The patch of target surface in this post is awkward because it is mixed. Greasy side chains on its strands want to be covered by something equally greasy, but polar and charged groups sit among them, and proline-containing loops frame the edge. A binder has to bury the first kind without stranding the second.

The target is a DUF6385 domain-containing protein from Bacillales, and the binder is a nanobody, a single antibody domain that makes contact mainly through three loops, CDR1 to CDR3. Each trial alters the current lead, the best design so far. The structures are models and the verdicts on binding are calculated too; none of it was measured at the bench.

Target sequence: MLGATITTGTLSSVTAISQKSFLEQETLGITTADALTPLSPVTTSILGLYSFFVYNSGTNPVNTQVEVSADGTHYFVDTISIDPLAAGSVDVLVPARFLKYTRLSYSSTTPGSPSTIDVIVNAQGT

Starting nanobody: QVQLVESGGALVQPGGSLRLSCAASGFTSPINLVRWYRQAPGKEREWVAGMKIDNGETSYEDSVKGRFTISRDDARNTVYLQMNSLKPEDTAVYYCNVQSDDQYWGQGTQVTVSS

Predicted complex (target, then binder):
């Protein structure tokens, strides 16, 4: 009972008050391109913790980065990997900065050599 | 207009050294990362080394660690790849790549290591 006082009646929806929210978004089977390509941003204004899991299931390396924005239009590169994500490998990117919008961007490391990636965003609310 | 110009490629003997340059101009967005790639005949282009511009952090592909060093000259807006102890396997066209608002490539410079 988070600050609620109940004298009579039946409790309902109390679980939502006492329960942390957990969100998962999956974008599976992405074919990479040479151009830097953003995924749709996650609205992080109501989320406290979030991670971007990236699995390279294809055959070529992939560049990844996480970008953050307050206005949804102008993005700042928060986290960028120097080493390309190798075929068959996994990376986890966690932004250091908290802003309203957060997105992963990717590109094929080798021009003309696309790969396939899966991106899973896990987020936990207050 | 964005331009990346590589220079310094040459023919050298095994065990020799070269220094490649990548001069950047025309960028209106911040440069976040500079990378060197190489492509040997009949092979795919491969990553060799990279440097984050904001803090100078570097990383190298295993086969070049200890032999190649990436550095920069902020005054000339230029990034370098110092290549020492060159081997015939290092023969390739070397490309500069810049990550900014998008990814950008130079034209490449030929390095040939042969006796």
């Amino acid at each position: 009972m988070l600050g609620a006082t109940i004298t009579t009646g039946t409790l309902s929806s109390v679980t939502a008050i006492s329960q942390k929210s957990f969100l998962e978004q999956e974008t599976l089977g992405i074919t990479t391109a040479d151009a830097l390509t953003p995924l749709s941003p996650v609205t992080t204004s109501i989320l406290g913790l979030y991670s971007f899991f990236v699995y390279n299931s294809g055959t070529n390396p992939v560049n990844t980065q996480v970008e953050v924005s307050a206005d949804g239009t102008h993005y700042f590169v928060d986290t960028i990997s120097i080493d390309p994500l190798a075929a068959g490998s996994v990376d986890v990117l966690v932004p250091a900065r908290f802003l309203k919008y957060t997105r992963l961007s990717y590109s094929s490391t080798t021009p003309g050599s696309p790969s396939t990636i899966d991106v899973i965003v896990n987020a936990q609310g207050t | 207009q964005v331009q990346l110009v590589e220079s310094g490629g040459a023919l050298v003997q095994p065990g020799g050294s070269l220094r490649l340059s990548c001069a950047a101009s025309g960028f209106t967005s911040p440069i976040n990362l500079v990378r060197w790639y190489r492509q040997a005949p009949g092979k795919e282009r491969e990553w060799v080394a990279g440097m984050k511009i904001d803090n100078g952090e570097t990383s190298y592909e295993d086969s070049v660690k200890g032999r190649f060093t990436i550095s920069r000259d902020d005054a000339r807006n230029t990034v370098y790849l110092q290549m020492n102890s060159l081997k015939p396997e290092d023969t390739a066209v070397y490309y500069c790549n810049v990550q900014s608002d998008d990814q950008y490539w130079g034209q490449g410079t030929q390095v040939t290591v042969s006796s």

Residues are numbered sequentially along each chain, not by an antibody scheme. On the target, Val77, Ile80 and Ile82 supply much of the grease, Asn63, Gln65 and Glu67 the polarity and charge.

## Trial 1: Glu57 and Asp102

Q: Glu57 in CDR2 packs on the target's Ile82, and Asp102 in CDR3 hydrogen-bonds to the backbone of the target's Leu36. What happens with tryptophan in place of Glu57 and asparagine in place of Asp102?

A: The pair is computed to be strongly unfavorable, so the starting design remains the current lead. Yet Trp57 still packs on Ile82, and Asn102 keeps the hydrogen bond to Leu36. The contacts do not explain the drop, and nothing here separates the two swaps.

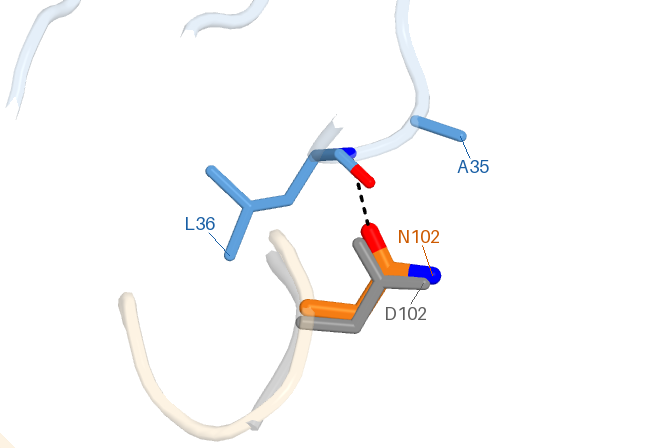
Asparagine in place of the binder's Asp102, near the target's Ala35 and Leu36; the old side chain is gray, the new one orange and the target's residues blue. Dashes in these pictures mark polar contacts in a single prediction; a bond that most other predictions lack is treated as absent in the text.

## Trial 2: Gln99 and Asp102

Q: Gln99, in CDR3, packs on the target's Ile80. Could tyrosine in its place cover more surface, with threonine in place of Asp102?

A: Computed binding goes down, and the lead stands. Tyr99 does cover more: it packs on Leu36, Asn63, Gln65 and Ile80 and hydrogen-bonds to Ser107. Thr102, however, loses the bond to the Leu36 backbone and makes only marginal contact with Asp34, Ala35 and Leu36. Extra contacts evidently do not guarantee a better prediction, though which swap does the harm is unclear.

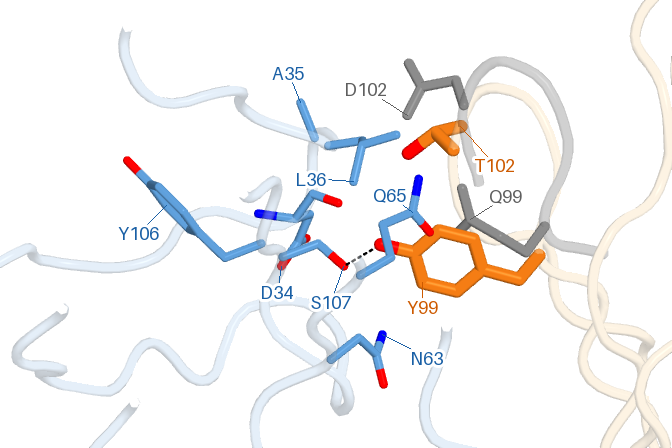
Tyrosine in place of Gln99 and threonine in place of Asp102, with target residues including Leu36, Asn63, Gln65 and Ser107.

## Trial 3: Leu33 and Gly50

Q: Leu33 in CDR1 packs on the target's Ile80 and Ile82, while Gly50, at the start of CDR2, just grazes Ile82. What do tyrosine in place of Leu33 and arginine in place of Gly50 do?

A: Together they are predicted to diminish binding severely, and neither is kept. The model does not settle on a reliable placement for this variant, so there are no new contacts to interpret. One inference is crowding, since both side chains grow and glycine had none to begin with.

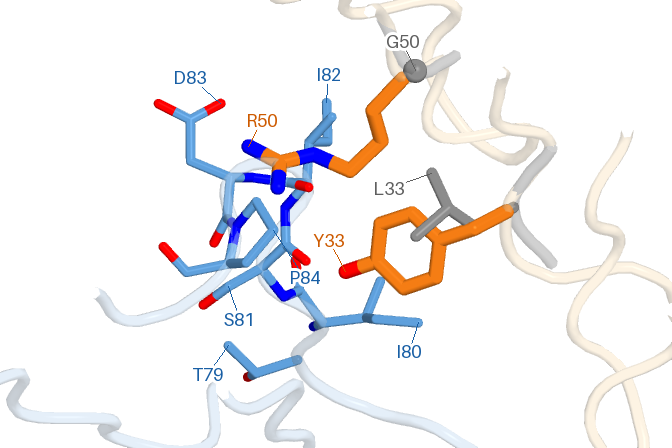
Tyrosine in place of Leu33 and arginine in place of Gly50, laid onto the earlier design's pose beside the target's Ile80 and Ile82.

## Trial 4: Ile31 and Asp101

Q: Ile31 in CDR1 has no steady contact with the target, and Asp101 in CDR3 only grazes Leu36. What follows from asparagine in place of Ile31 and leucine in place of Asp101?

A: Predicted affinity is higher, and this double variant becomes the current lead. Asn31 now packs on the target's Phe76 and Val77 and hydrogen-bonds to the Val77 backbone. Leu101 packs on Glu67, Tyr75 and Val77. Elsewhere, Glu44 gains a hydrogen bond to Ser113 and Gln99 one to Gln65, while Asp102 loses its bond to the Leu36 backbone. A likely contribution is the exchange of a negative charge near Glu67 for a greasy side chain, but the two swaps arrived together.

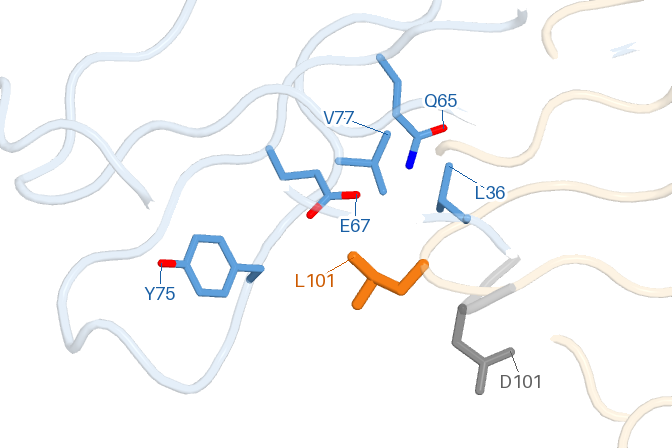
Leucine in place of Asp101, beside the target's Glu67, Tyr75 and Val77.

## Trial 5: Arg35 and Lys52

Q: In the new lead, Arg35 of CDR1 packs on the target's Asn63. Lys52 of CDR2 packs on Ile80 and Ile82 and hydrogen-bonds to the Ile80 backbone. What if serine takes the place of Arg35 and leucine that of Lys52?

A: The combination is computed to be very unfavorable, and the lead is unchanged. No trustworthy placement emerges, so the new contacts cannot be read. Both swaps remove a positive charge, which may matter, but this trial cannot say at which position.

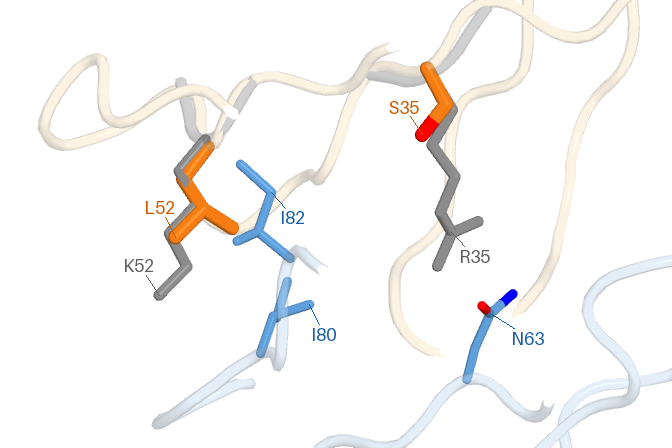
Serine in place of Arg35 and leucine in place of Lys52, laid onto the earlier design's pose near the target's Asn63, Ile80 and Ile82.

## Trial 6: Arg35

Q: What does histidine in place of Arg35 do on its own?

A: It is predicted to diminish binding, so arginine stays. His35 makes only slight contact with the target's Asn63 and Ile82, and the neighboring Gln99 stops packing on Gln65. Histidine is shorter than arginine and usually carries little charge at neutral pH; losing arginine's full positive charge is one plausible cost.

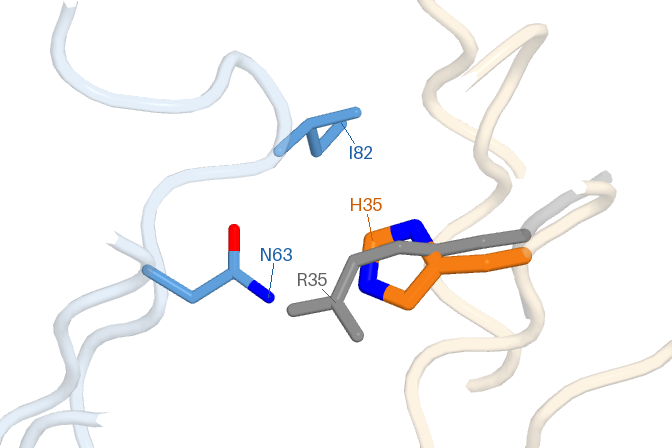
Histidine in place of Arg35, near the target's Asn63 and Ile82.

## Trial 7: Glu57

Q: Glu57 packs on the target's Ile82. Does aspartate in its place, with the same charge on a shorter side chain, change anything?

A: Computed binding stays about level, and the swap is not carried forward. Asp57 has only a marginal contact with Ile82 where Glu57 had a firmer one. The inference is that this contact contributes little to the prediction.

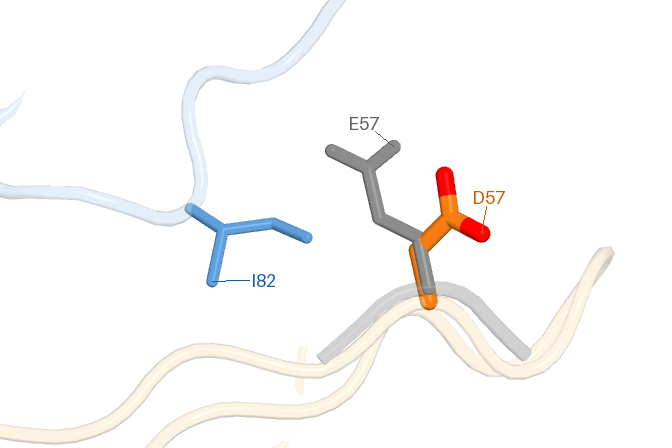
Aspartate in place of Glu57, facing the target's Ile82.

## Trial 8: Gly50 and Leu101

Q: What becomes of the lead with lysine in place of Gly50 and methionine in place of Leu101, the residue that packs on the target's Glu67, Tyr75 and Val77?

A: Predicted affinity is much lower, and the lead holds. Again the model gives no dependable placement. Methionine is about as greasy as leucine, so suspicion leans toward the long, charged lysine where there was only glycine, but the two were not tested apart.

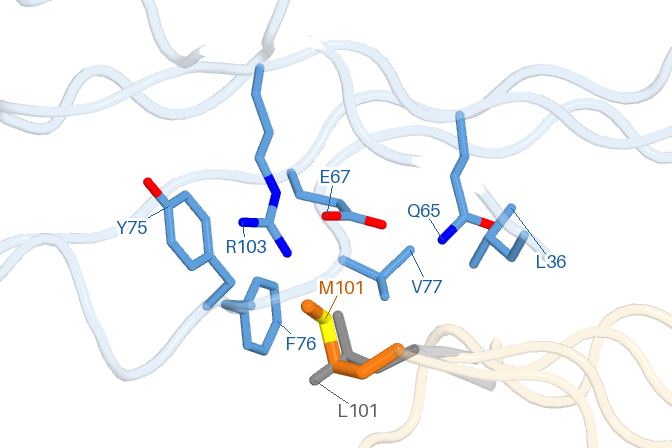
Methionine in place of Leu101, among target residues including Glu67, Tyr75 and Val77.

## Trial 9: Arg35 and Lys52

Q: Both positions can also be made greasy. How does the lead fare with phenylalanine in place of Arg35 and isoleucine in place of Lys52?

A: Computed binding goes down sharply, and both swaps are dropped. The variant's placement is too uncertain to show what either new side chain touches. As before, two positive charges vanish at once, and the trial alone cannot tell which loss counts.

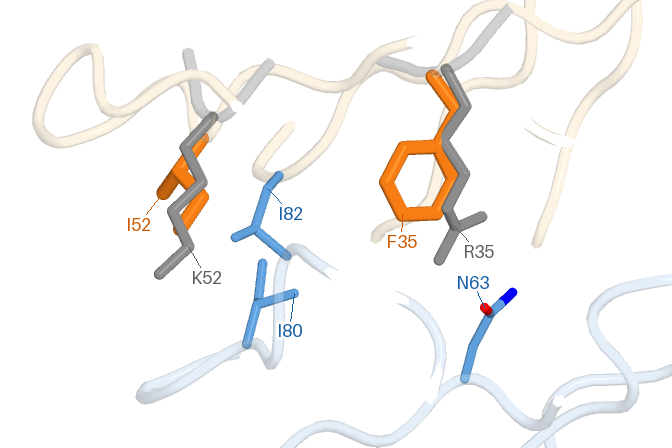
Phenylalanine in place of Arg35 and isoleucine in place of Lys52, near the target's Asn63, Ile80 and Ile82.

## Trial 10: Arg35

Q: Tyrosine is aromatic but can still hydrogen-bond. Does it work in place of Arg35?

A: This swap is computed to be unfavorable, and Arg35 remains. On paper the contacts look good: Tyr35 still packs on the target's Asn63 and adds a hydrogen bond to the Ile82 backbone, while Gln99 gains one to Ser107 but stops packing on Gln65. The contacts do not account for the result. The lost positive charge, shared with the histidine variant, is a possible reason.

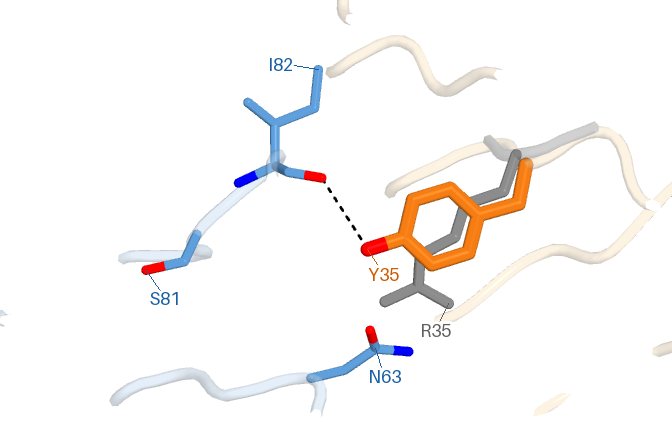
Tyrosine in place of Arg35, near the target's Asn63, Ser81 and Ile82.

## Trial 11: Leu101

Q: Leu101 came in alongside Asn31. What does asparagine in place of Leu101 reveal about this position?

A: Predicted affinity is lower, and leucine is retained. Asn101 gives up the packing on the target's Glu67, Tyr75 and Val77 and only skims Leu36. Gln99 also stops packing on Gln65, although Trp47 gains contact with Ile82. The simplest inference is that a polar side chain cannot replace leucine's greasy contact here.

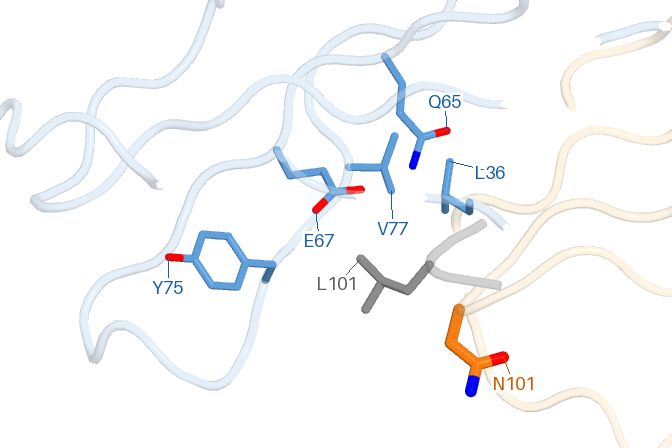
Asparagine in place of Leu101, near the target's Glu67, Tyr75 and Val77.

## Trial 12: Asn31

Q: Now the other half of that earlier pair. Asn31 packs on the target's Phe76 and Val77 and hydrogen-bonds to the Val77 backbone. What does glutamate in its place do?

A: Binding is predicted to be nearly the same, and the lead keeps Asn31. Glu31 has no steady contact with the target, but the adjacent Asn32 picks up packing on Val77. That neighbor may compensate for what is lost.

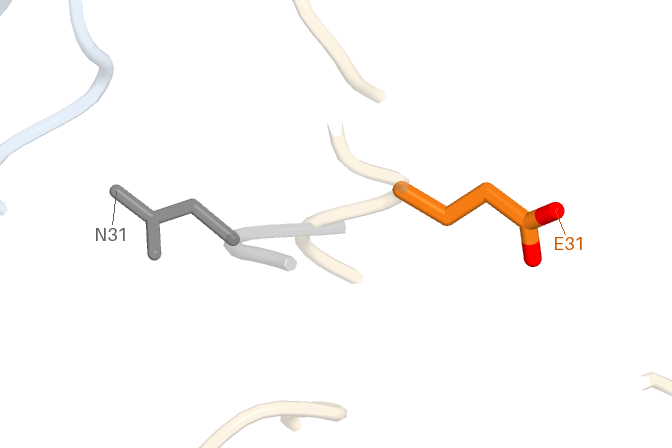
Glutamate in place of Asn31, with the old binder laid onto the new pose and no target residue close enough to be drawn.

## Trial 13: Arg35 and Leu101

Q: What do tryptophan in place of Arg35 and alanine in place of Leu101 do together?

A: They are predicted to diminish binding greatly, so neither enters the lead. Trp35 still packs on the target's Asn63 and hydrogen-bonds to the Ile82 backbone, but Ala101 has only faint contact with Leu36, Tyr75 and Val77. Alanine is probably too small to fill leucine's place, though the tryptophan may share the blame.

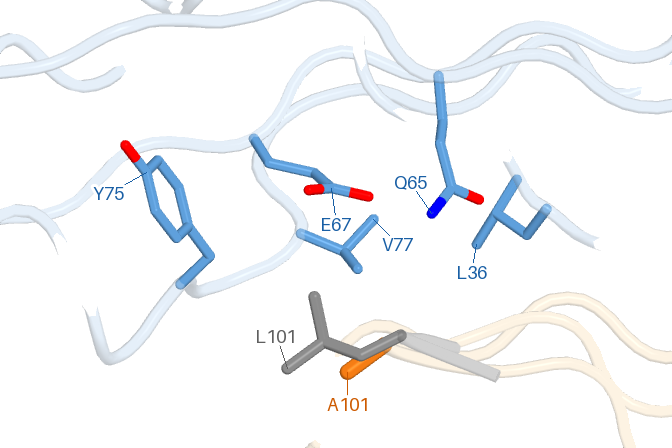
Alanine in place of Leu101, near the target's Glu67, Tyr75 and Val77.

## Trial 14: Lys52

Q: Isoleucine in place of Lys52 has appeared only with a change at Arg35. What does it do alone?

A: It is predicted to boost binding, and Ile52 joins the current lead. The swap gives up lysine's hydrogen bond to the target's Ile80 backbone and its packing on Ile80, keeping only the packing on Ile82. A greasy side chain facing Ile82 avoids burying a charge, which may outweigh the lost contacts. It also shifts suspicion for the earlier phenylalanine pair toward the change at Arg35.

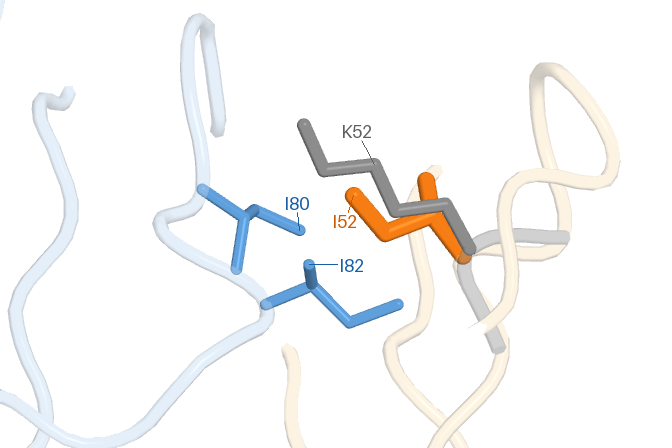
Isoleucine in place of Lys52, near the target's Ile80 and Ile82.

## Trial 15: Ser100 and Gln103

Q: In CDR3, Ser100 hydrogen-bonds through its own backbone to the target's Gln65, and the side chain of Gln103 bonds to the Asp34 backbone. What about leucine in place of Ser100 and valine in place of Gln103?

A: Computed binding goes down, and the lead is untouched. Leu100 keeps the backbone bond, as a side-chain swap can. Val103 cannot hydrogen-bond through its side chain and makes only weak contact with Asp34, Leu36 and Ser107. That loss may contribute, but the pair leaves the cause open.

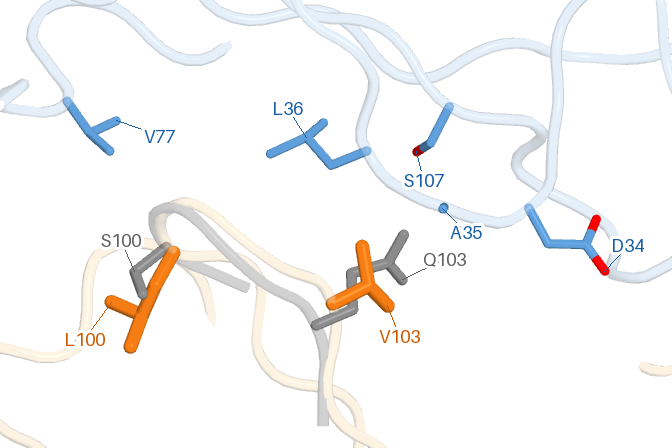
Leucine in place of Ser100 and valine in place of Gln103, with target residues including Asp34, Leu36 and Ser107.

## Trial 16: Asp102 and Gln103

Q: What if valine in place of Gln103 is paired instead with glycine in place of Asp102, which now only grazes Leu36?

A: Predicted affinity is practically unchanged, and the lead stays as it is. Val103 loses the bond to the Asp34 backbone but packs on Leu36, and Arg35 gains a hydrogen bond to Asn63, while Gln99 stops packing on Leu36. Gains and losses may roughly cancel. Since valine at 103 is tolerated here, Leu100 becomes the likelier problem in the previous trial.

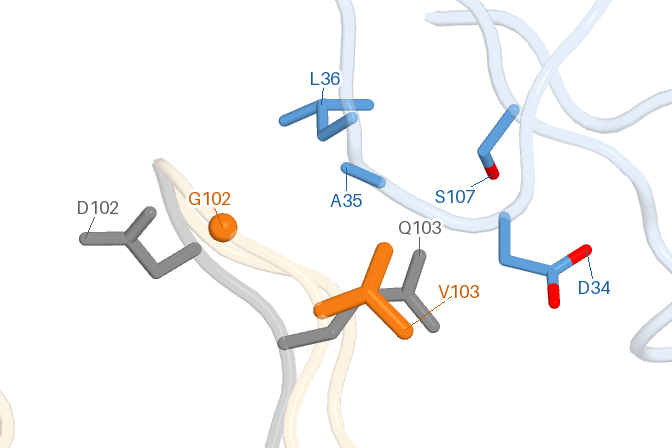
Glycine in place of Asp102 and valine in place of Gln103, near the target's Asp34, Ala35, Leu36 and Ser107.

## Trial 17: Thr28

Q: Thr28 lies in CDR1 without steady contact with the target. Does serine in its place matter?

A: Computed binding barely moves, and threonine stays. Ser28 has no steady contact either, and the two side chains are similar, so a flat result is unsurprising.

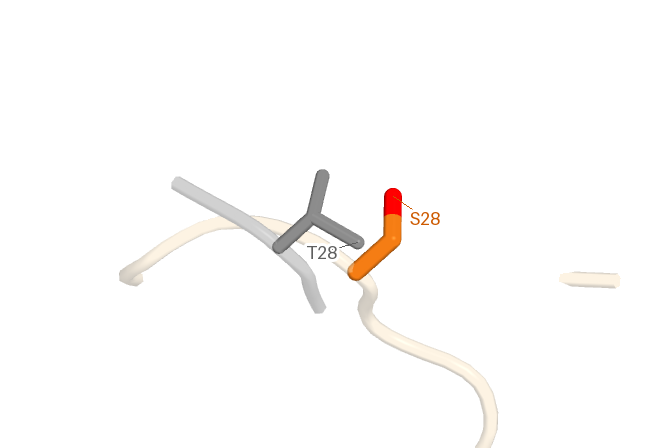
Serine in place of Thr28, with no target residue close enough to be drawn.

## Trial 18: Gln99 and Ser100

Q: Gln99 packs on the target's Leu36 and hydrogen-bonds to Gln65. What do valine in its place and leucine in place of Ser100 do?

A: The pair is computed to be highly unfavorable, and both swaps are rejected. Val99 packs on Ile80 instead, losing Leu36 and the bond to Gln65, while Leu100 keeps its backbone bond to Gln65. Arg35 and Trp47 gain contacts, but Asn31 stops packing on Val77. Valine cannot hydrogen-bond through its side chain, a probable part of the cost, with Leu100 a possible accomplice.

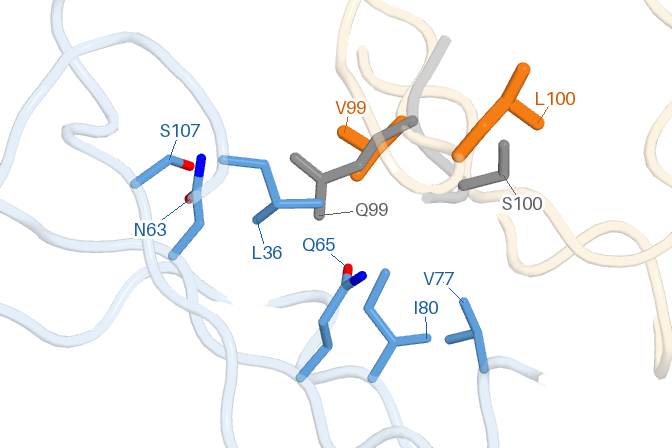
Valine in place of Gln99 and leucine in place of Ser100, with target residues including Leu36, Gln65 and Ile80.

## The best design

The overall best is the lead from trial 14: the starting nanobody with Asn31, Leu101 and Ile52. Its predicted affinity is far higher than the start's, and its interface is modelled with confidence.

Best design: QVQLVESGGALVQPGGSLRLSCAASGFTSPNNLVRWYRQAPGKEREWVAGMIIDNGETSYEDSVKGRFTISRDDARNTVYLQMNSLKPEDTAVYYCNVQSLDQYWGQGTQVTVSS

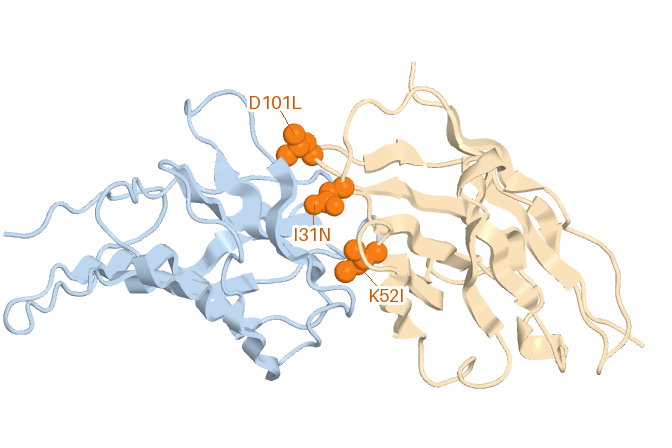
The whole complex, with the target in pale blue, the binder in pale orange and the side chains that differ from the start as orange spheres.

## What this target wants from a binder

The predictions favor a greasy side chain of leucine's size at position 101, against the target's Glu67, Tyr75 and Val77. Asparagine there is worse, and alanine fails in a pair. At 52 they favor isoleucine, which joins Leu33 in covering Ile82.

Polar residues matter too. Arg35 is best left alone: histidine and tyrosine both do worse, and serine, phenylalanine and tryptophan all fail in pairs. Gln99, with its hydrogen bond to Gln65, also looks worth keeping, though both of its replacements were tested alongside other swaps.

Bulk is a risk at Gly50, where arginine and lysine each appear in a badly scoring pair, and perhaps at Ser100, where leucine does. Positions 28, 31 and 57 tolerate conservative or polar changes, although tryptophan at 57 belongs to a failed pair. Above all, the predictions favor matching the chemistry of each spot over simply adding contacts.